Designing a minibinder against a Streptomyces DUF6875 protein

Our starting design is a helical minibinder of 93 residues that lies against a DUF6875 domain-containing protein from Streptomyces, mainly along its own fifth helix. No binding measurements enter this account; every structure and every effect is a prediction.

The target, possibly one domain of the full protein: MPSGHGAATTSACPHIAMGEAPATAETGNVGTGSTRATAAARATDLAGGADGEARSGATPADDAARTEAVVRGWLESYIAQPHEELGRNGPVCPFVAPALKAGTLILRSRLGMAHTDAHGVRAVVRDMVHDFRSQRWPQANPTMRTLLLVLPDLPPAGWPLLDAAQAECKRELARAGLMLGQFHPACPEPAARNPRFPVSRSPVPVLALRNMAVHDVLFLHQDSAFFAEYRRLFGSRHERGVVADPLLRSTYRNALARHAPSPSSTESRPTNGETA

The starting design: DLDDLSDDEARARMARYQDVIAAYVREHPEEFLELSASAILDRIAEAFFGGDEEARELFKQFIRFMFGDDDGFDYELQDYLTQFLIDVLLDER

Predicted starting complex, target first:
Amino acid sequence: MPSGHGAATTSACPHIAMGEAPATAETGNVGTGSTRATAAARATDLAGGADGEARSGATPADDAARTEAVVRGWLESYIAQPHEELGRNGPVCPFVAPALKAGTLILRSRLGMAHTDAHGVRAVVRDMVHDFRSQRWPQANPTMRTLLLVLPDLPPAGWPLLDAAQAECKRELARAGLMLGQFHPACPEPAARNPRFPVSRSPVPVLALRNMAVHDVLFLHQDSAFFAEYRRLFGSRHERGVVADPLLRSTYRNALARHAPSPSSTESRPTNGETA
Amino acid sequence: DLDDLSDDEARARMARYQDVIAAYVREHPEEFLELSASAILDRIAEAFFGGDEEARELFKQFIRFMFGDDDGFDYELQDYLTQFLIDVLLDER
């Protein structure tokens, strides 16, 4: 019984496939050597530095820029780096460094969230979808396109709203070919290979929006409506044999069988009574 | 003729080309990030079939057959190639 109900594969990565791709490279070694205190200390230092540097006269634009710099530092010092608590070799997310180089990771801020509720966060997600689609992206792999939205003034009581919005928006976003991820200082999402390591903790709350990718079958295979959207976008790749990863292939094949109409039925109806 | 390939035959041929494609991406990860899928395909074809123009063109035709020869080709091929970039980024010595 896997504890990583999709957490093993992408929820901690602002990009795709962090869990699946590293699984083939497993060596049993943990990351870059020193204790986890090193990575935690860097994250703590960034958060502490940002907090301690607020001064009289700072503008909202200056505060947003400072917070974005904190998040960029967190991406470079933690997400793009190995970590001994991951349970595998390689970076927390292997795509962040390439995406930064290619210019496909866009970082923005949204203020005015101090008193938000579930409706406010859902409106933010809708705005993110609009912004993602209207963004002029560099010529690069569309799978690496990611919009990160920093929410500097979302208070700790509001952080669970991000977890709820991720879950609640999943169907609408899957229909649009998109995936949403959430990060915040108390995010409970574990690393795929170490259930004791909360891999998605960030110094400030962040939402990440990206294109659905071929490995998202691991997140979308159990619900018939999610799988239908995945199949619409990626089914032909599986059927032509251009999906290389055996886990992705077997997951797709099993989901195809699970959601197939009955052979004795001529009517196409929702055949999946299971929910995610 | 590519239109006459069965699904099983197409998949088998793709599996045979996978090692060639992966080797190229592992040697040239920066090109993957900076070039269009069409340009990368040209480079892979040249690297592995070089002086054999017919083999290069058959290879490229087959890849376009497998990934579509429409607006989605760049997206599908680049997404496929990304999985081999992960291997390069995680290779430790």
């Amino acid at each position: 019984m896997p504890s990583g109900h999709g957490a093993a594969t992408t929820s901690a990565c602002p990009h795709i496939a962090m869990g699946e791709a590293p699984a083939t490279a497993e060596t049993g070694n943990v990351g870059t050597g020193s204790t986890r205190a090193t990575a935690a200390a860097r994250a703590t230092d960034l958060a502490g530095g940002a907090d301690g540097e607020a001064r009289s006269g700072a503008t909202p634009a200056d505060d947003a820029a400072r917070t974005e710099a904190v998040v960029r530092g967190w991406l470079e010092s933690y997400i793009a780096q190995p970590h001994e608590e991951l349970g595998r070799n390689g970076p927390v997310c292997p795509f962040v460094a390439p995406a930064l180089k290619a210019g496909t990771l866009i970082l923005r801020s949204r203020l005015g969230m101090a008193h938000t509720d579930a409706h406010g966060v859902r409106a933010v997600v809708r705005d993110m979808v609009h912004d993602f689609r209207s963004q002029r992206w560099p010529q690069a792999n569309p799978t690496m396109r990611t919009l990160l939205l920093v929410l500097p003034d979302l208070p700790p009581a509001g952080w669970p709203l991000l977890d709820a919005a991720q879950a609640e928006c999943k169907r609408e976003l899957a229909r649009a070919g998109l995936m949403l991820g959430q990060f915040h200082p108390a995010c409970p999402e574990p690393a795929a290979r170490n259930p004791r390591f909360p891999v998605s903790r960030s110094p400030v709350p962040v939402l990440a929006l990206r294109n659905m990718a071929v490995h998202d079958v691991l997140f979308l295979h159990q619900d018939s409506a999610f799988f239908a959207e995945y199949r619409r976008l990626f089914g032909s790749r599986h059927e032509r044999g251009v999906v290389a990863d055996p886990l992705l292939r077997s997951t797709y094949r099993n989901a195809l069988a699970r959601h197939a109409p009955s052979p004795s039925s001529t009517e196409s109806r929702p055949t999946n009574g299971e929910t995610a | 003729d590519l239109d006459d390939l069965s699904d099983d035959e197409a998949r088998a041929r793709m599996a045979r080309y996978q090692d060639v494609i992966a080797a190229y991406v592992r040697e040239h990860p920066e090109e993957f990030l900076e070039l269009s899928a069409s340009a990368i395909l040209d480079r892979i074809a040249e690297a592995f079939f070089g002086g054999d123009e017919e083999a290069r063109e058959l290879f490229k035709q087959f890849i376009r057959f497998m990934f579509g020869d429409d607006d989605g080709f760049d997206y599908e091929l680049q997404d496929y190639l990304t999985q081999f970039l992960i291997d390069v980024l995680l290779d430790e010595r």

At one end of helix 5, the binder's E76 and D79 form salt bridges with the target's R237, and E76 also pairs with R240. Further along, its I86 and L89 cover a nonpolar patch made of the target's P94, F95 and P98, with L33 joining in from helix 2. Helices 1 and 4 rest against the target's stretch from R240 to A244. Each round edits the best design so far, which we call the template.

In the computational model, does L33F tighten or loosen the complex? It tightens it. The leucine in helix 2 lies against the target's P98 and M144, and phenylalanine keeps both partners, while the binder's Q83 gains contact with the target's A244. A broad aromatic ring probably covers the proline and methionine more fully. L33F enters the template.

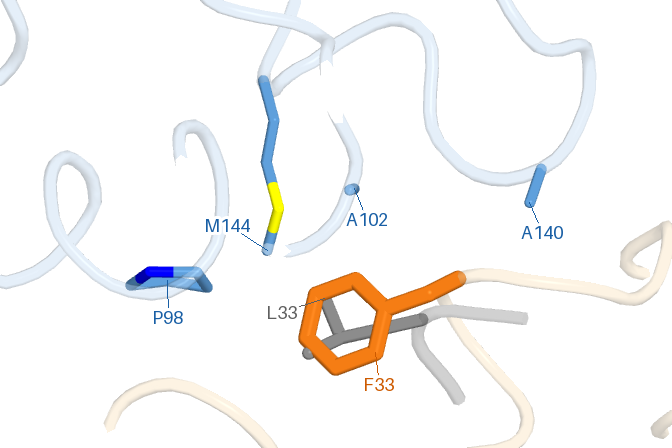
L33F beside the target's P98 and M144, with the old side chain in gray, the new one in orange and target residues in blue. Each close-up shows one of several predicted models, with close polar atoms joined by dashes; some don't hold up in repeat predictions, and the text doesn't count them.

After E34K, next door in helix 2, is the binder predicted to attach better than before? No, it attaches far less well. The glutamate has no lasting contact with the target, and with lysine the binder cannot be placed reliably. Reversing the charge may disturb the binder itself or its approach, but the contacts offer no explanation. We keep E34.

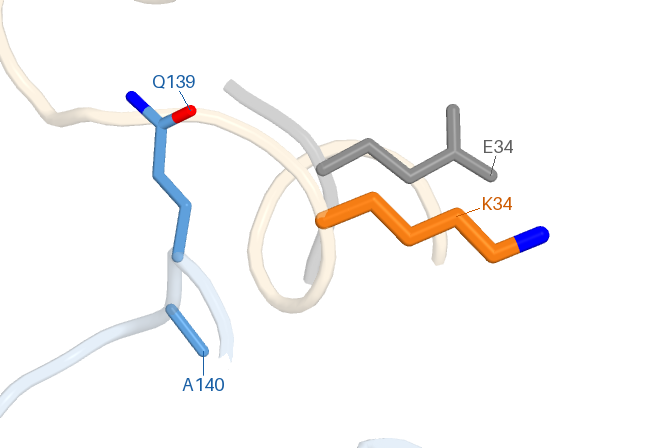
E34K, with the target's Q139 and A140.

Do E30D and E92Q together leave predicted binding better or worse than the template's? Far better. Neither glutamate holds on to the target. Now D30, in helix 2, forms a salt bridge with the target's K101, and Q92, in the tail after helix 5, makes a backbone-to-backbone hydrogen bond with the target's G90.

The binder also settles differently. Its F33 trades the target's M144 for K101 and its L85 reaches P98, although its Y75 loses a hydrogen bond to M212 and its D87 comes near the like-charged D245. The new polar links plausibly outweigh these costs, but we cannot divide the credit between the edits. Both are carried forward.

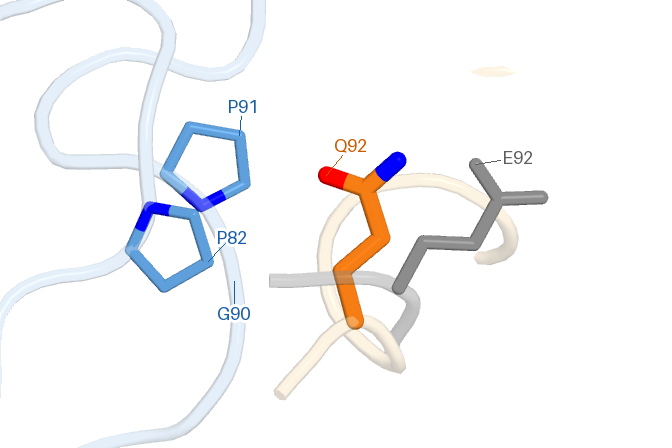
E92Q near the target's P82, G90 and P91, with the old binder laid onto the new pose.

Is modelled binding better after R11K and L90M, or not? Better, yes. In helix 1, lysine preserves the arginine's hydrogen bond to the backbone of the target's E239 and its contact with G241, and adds R240. At the end of helix 5, methionine preserves the leucine's contact with the target's P94 and backbone bond to G90, and adds R88. Either flexible side chain may be fitting the surface more closely. Both join the template.

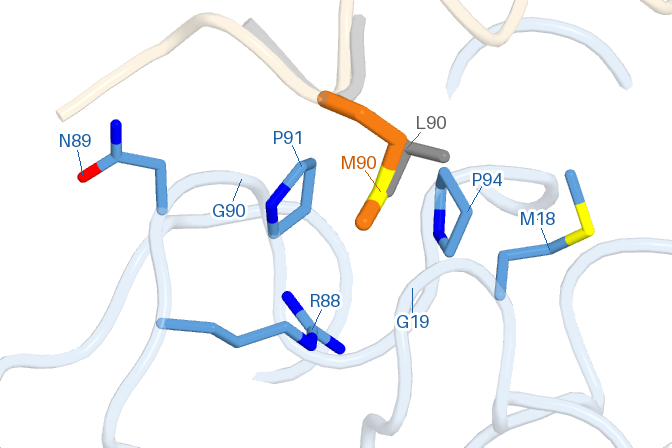
L90M, with the target's R88, G90, P91 and P94.

Do Q83E and I86V, both in helix 5, tighten or loosen the modelled complex? They loosen it. Glutamate keeps the glutamine's hydrogen bond to the backbone of the target's A244, adds one to D245, and lies against V214, V243 and A244. Valine, a carbon smaller than isoleucine, holds the target's F95 but loses P94, and the binder's M90 loses its bond to G90. Thinner coverage of the nonpolar patch may be the cost, though neither edit is isolated. The template stands.

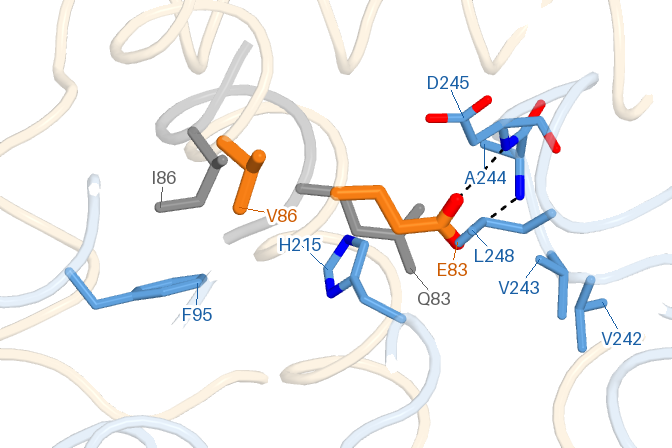
Q83E and I86V, with the target's F95, V243, A244 and D245.

With M14F and I86V, is the binder expected to attach better? No, far less well. In the template, M14 of helix 1 only grazes the target's G241 and V242, while I86 rests on P94 and F95. The edited binder finds no dependable placement, so we have no new contacts to read and cannot apportion the loss from this round. Neither edit is kept.

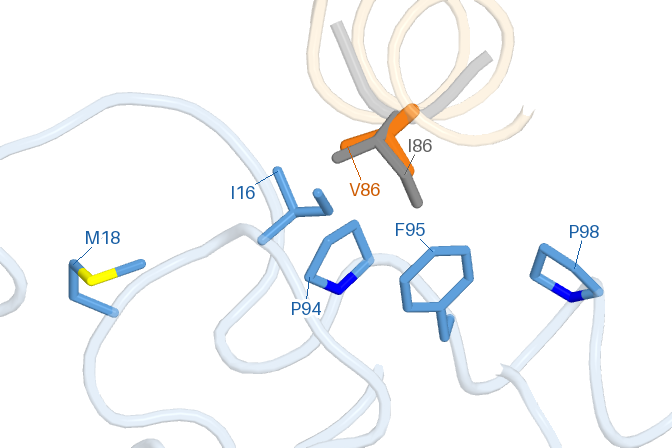
I86V, with the target's P94, F95 and P98.

Where do F84M and R93E leave predicted binding, above or below the template? Far below. The ring of F84, in helix 5, sits against the target's A244, which methionine merely brushes. The binder's last residue skims the target's P82 and N89 whether it is arginine or glutamate. Lost ring packing or the reversed charge could matter, but such small contact changes do not account for so large a drop. Both edits are dropped.

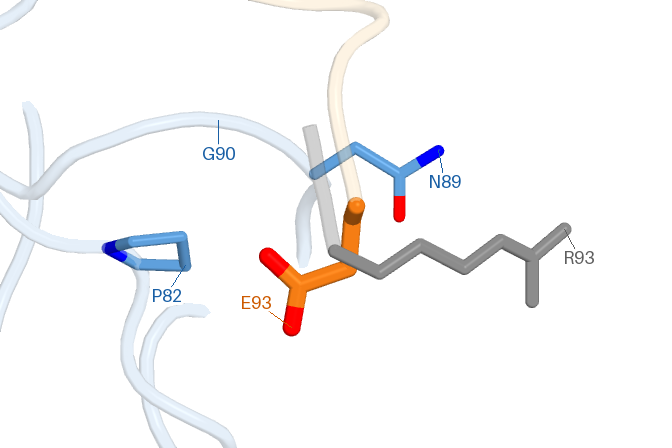
R93E, with the target's P82, N89 and G90.

Is computed binding better after I86V and R93S, or not? It is much worse. Valine reaches both P94 and F95 of the target this time, and serine, unlike the loosely placed arginine, hydrogen-bonds to the backbone of G90. But the binder moves, and its M90 and Q92 both lose their backbone bonds to that glycine. The new bond appears to be a poor exchange for the old arrangement. We stay with the template.

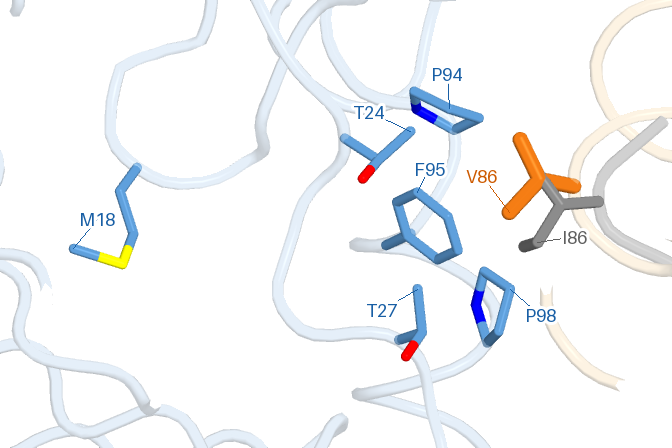
I86V, with the target residues P94, F95 and P98 among those drawn.

In the model, do Q83E and D87M tighten or loosen the complex? Neither; it is about unchanged. E83 again adds a backbone bond to the target's D245 and contacts with V214, V243 and A244. Methionine removes the acid that helix 5 holds near D245, but only brushes A244. Extra contacts and relief from a like charge need not add up to a gain. The result also casts some suspicion on I86V in the earlier pairing with Q83E, though D87M could be masking a cost here. Neither edit is adopted.

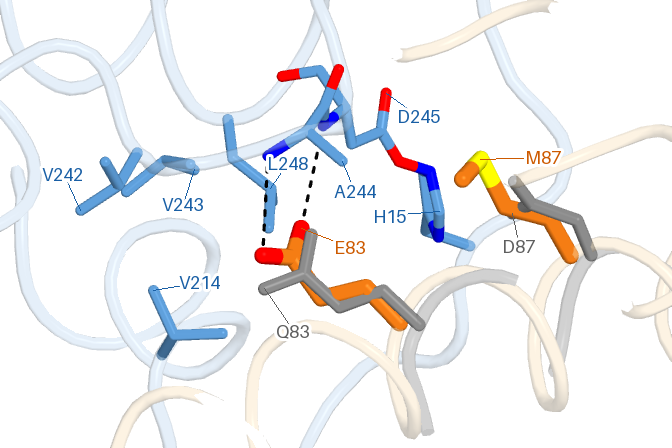
Q83E and D87M, with the target's V214, V243, A244 and D245.

After Q78M, does the modelled binder attach better than before? No, far less well. This helix 5 glutamine lies against the target's N141 and hydrogen-bonds to its backbone. Methionine touches both N141 and T143 but has no amide to make that bond. Since the edit comes alone, we can reasonably infer that the hydrogen bond is worth more than the added packing. Q78 stays.

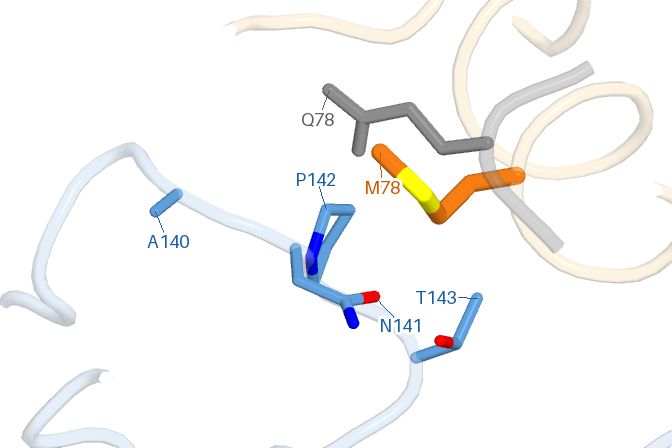
Q78M, with the target's N141, P142 and T143.

Do F33V and D91E leave the binder better or worse off in predicted binding? Worse. Valine meets the same target residues as phenylalanine, P98, K101 and A102, and position 91, at the end of helix 5, just grazes the target's N89 with either acid. The binder's Q83 even gains contacts with V214 and D245. A smaller side chain probably covers less of the same surface, in keeping with the benefit of L33F, but D91E may contribute. The template is unchanged.

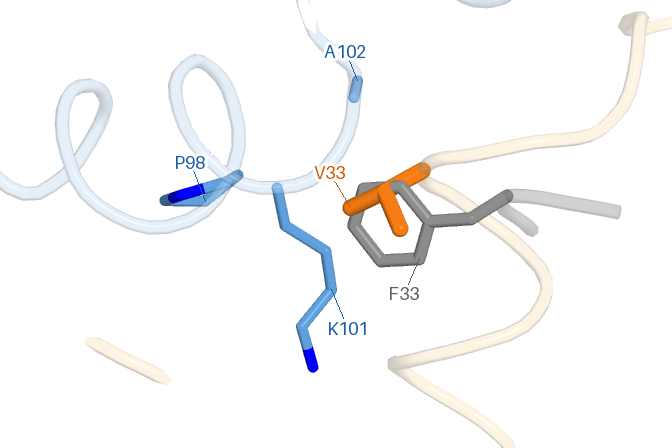
F33V, with the target's P98, K101 and A102.

Is predicted binding better after Y75R and M90E, at opposite ends of helix 5? No, it is far worse. Arginine keeps the tyrosine's contact with the target's P142 but loses its hydrogen bond to T143. Glutamate touches G90 but gives up the methionine's contacts with R88 and P94 and its backbone bond, and the binder's Q92 lets go of G90 too. A charged group seems a poor substitute for methionine beside a proline ring, though either end could be responsible. Both edits are set aside.

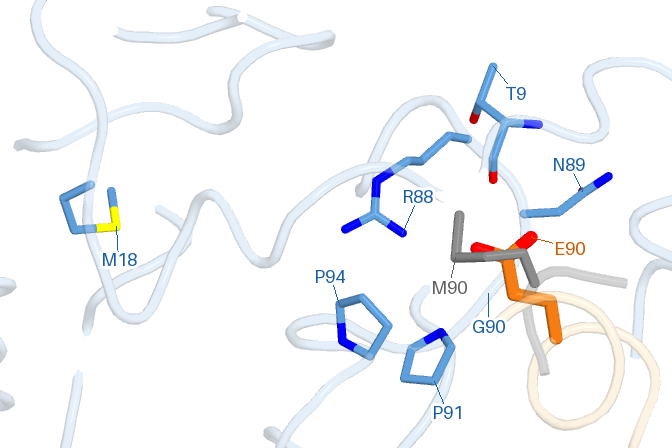
M90E, with the target's R88, G90 and P94.

Does M14F alone tighten or loosen the computed complex? It loosens it greatly. Phenylalanine presses against the target's V242, which methionine only skims, and the binder's E76 gains a salt bridge with R237. Yet far along the interface, the binder's L89 loses the target's P94 and its M90 loses the backbone bond to G90. Perhaps the rigid ring nudges the binder out of register. M14F could thus explain much of the earlier loss alongside I86V. We retain M14.

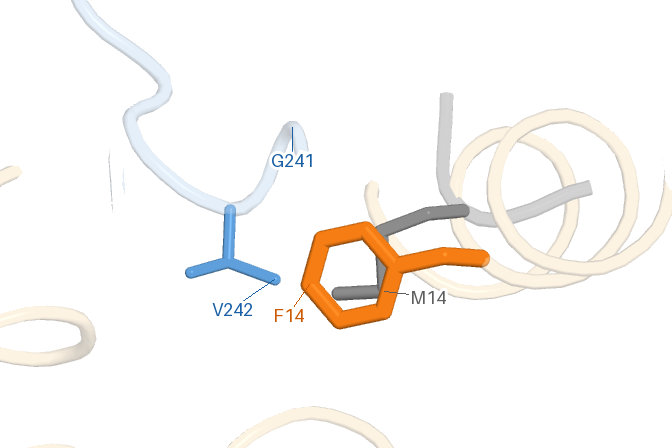
M14F, with the target's G241 and V242.

With Q78E and I86E, is the binder predicted to attach better? No, much less well. The template's Q78 bonds to the backbone of the target's N141 and its I86 covers P94 and F95; with the glutamates, no trustworthy pose emerges. Glutamate lacks glutamine's hydrogen-bond donor, and burying a charge against a nonpolar patch is costly, so either edit could be the cause. Neither goes forward.

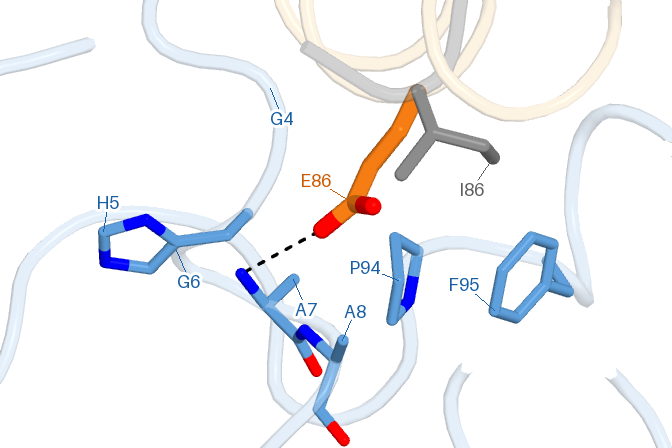
I86E, with the target's P94 and F95.

Do E76R and R93Q make modelled binding better or worse than the template's? Worse. Arginine at 76 still touches the target's R237 but loses the salt bridge to R240, bringing positive charge to an already positive site. Glutamine at 93 leaves the arginine's light contacts with the target's P82 and N89 for P91. The binder repositions, gaining hydrogen bonds to the target's R240, M212 and V214 while losing its backbone bonds to G90 and the contact of L89 with P94. Both the charge reversal and the loosened tail are plausible costs. The template holds.

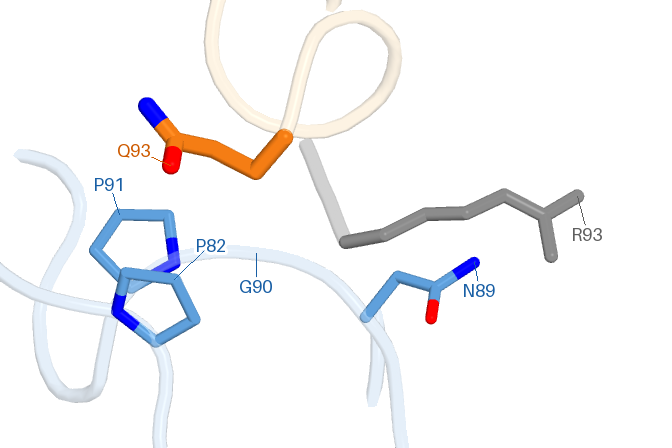
R93Q, with the target's P82, N89 and P91.

Is binding expected to be better after Q92S and R93W, or not? It is worse. Serine loses the glutamine's backbone bond to the target's G90, and tryptophan leaves P82 and N89 only to brush A244. The binder's M90 also loses its bond to G90, and its L89 slips off P94. Side chains can evidently influence bonds made by the backbone, presumably by changing how the tail lies. Neither edit is taken up.

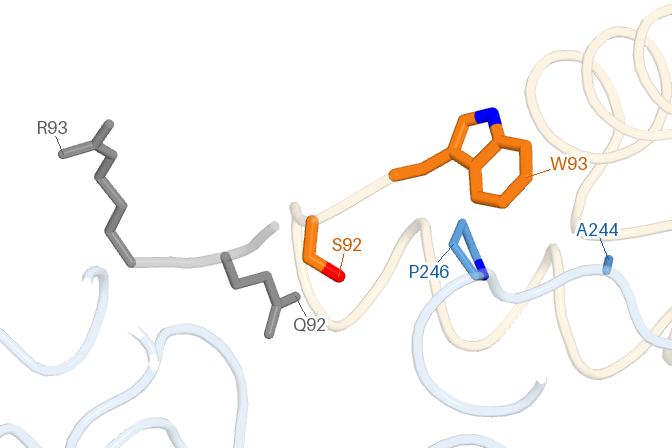
R93W and Q92S near the target's A244 and P246, with the old binder laid onto the new pose.

The best design overall therefore carries R11K, E30D, L33F, L90M and E92Q. Its interface is modelled with confidence, and it is predicted to bind far better than the starting design.

The final design: DLDDLSDDEAKARMARYQDVIAAYVREHPDEFFELSASAILDRIAEAFFGGDEEARELFKQFIRFMFGDDDGFDYELQDYLTQFLIDVLMDQR

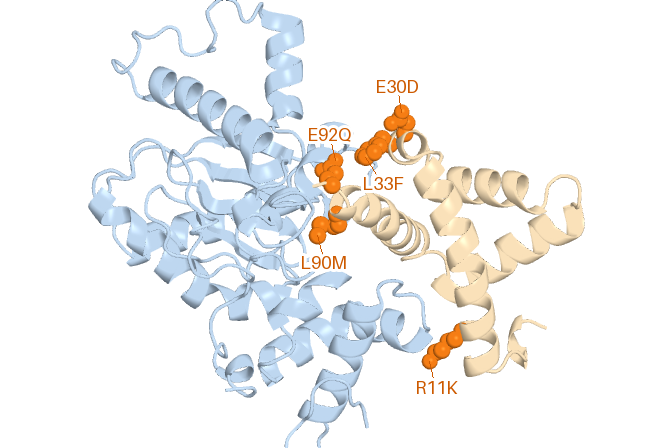
The whole final complex, with the target in pale blue, the binder in pale orange and the side chains that differ from the start as orange spheres.

So what does this target want from a binder? The predictions favor generous nonpolar coverage of its P94, F95 and P98, with an aromatic ring at binder position 33, isoleucine at 86, leucines at 85 and 89, and methionine at 90. They favor acids at binder positions 30, 76 and 79, facing the target's K101, R240 and R237, and hydrogen-bonding side chains at 75 and 78, facing its T143 and N141. The target's stretch from E239 to A244 is met by the binder's K11, M66, F67, Y80 and F84. Backbone bonds from the binder's M90 and Q92 to the target's G90 recur as a good sign, since every variant seen to lose them has weaker predicted binding.

The clearest things to avoid, each tested alone, are phenylalanine at binder position 14, lysine at 34 and methionine at 78. With less certainty, because they come from paired edits, the predictions also disfavor smaller or charged residues over the nonpolar patch, a positive charge at 76, and replacing R93. They favor an added contact only when the existing hold on the target survives it.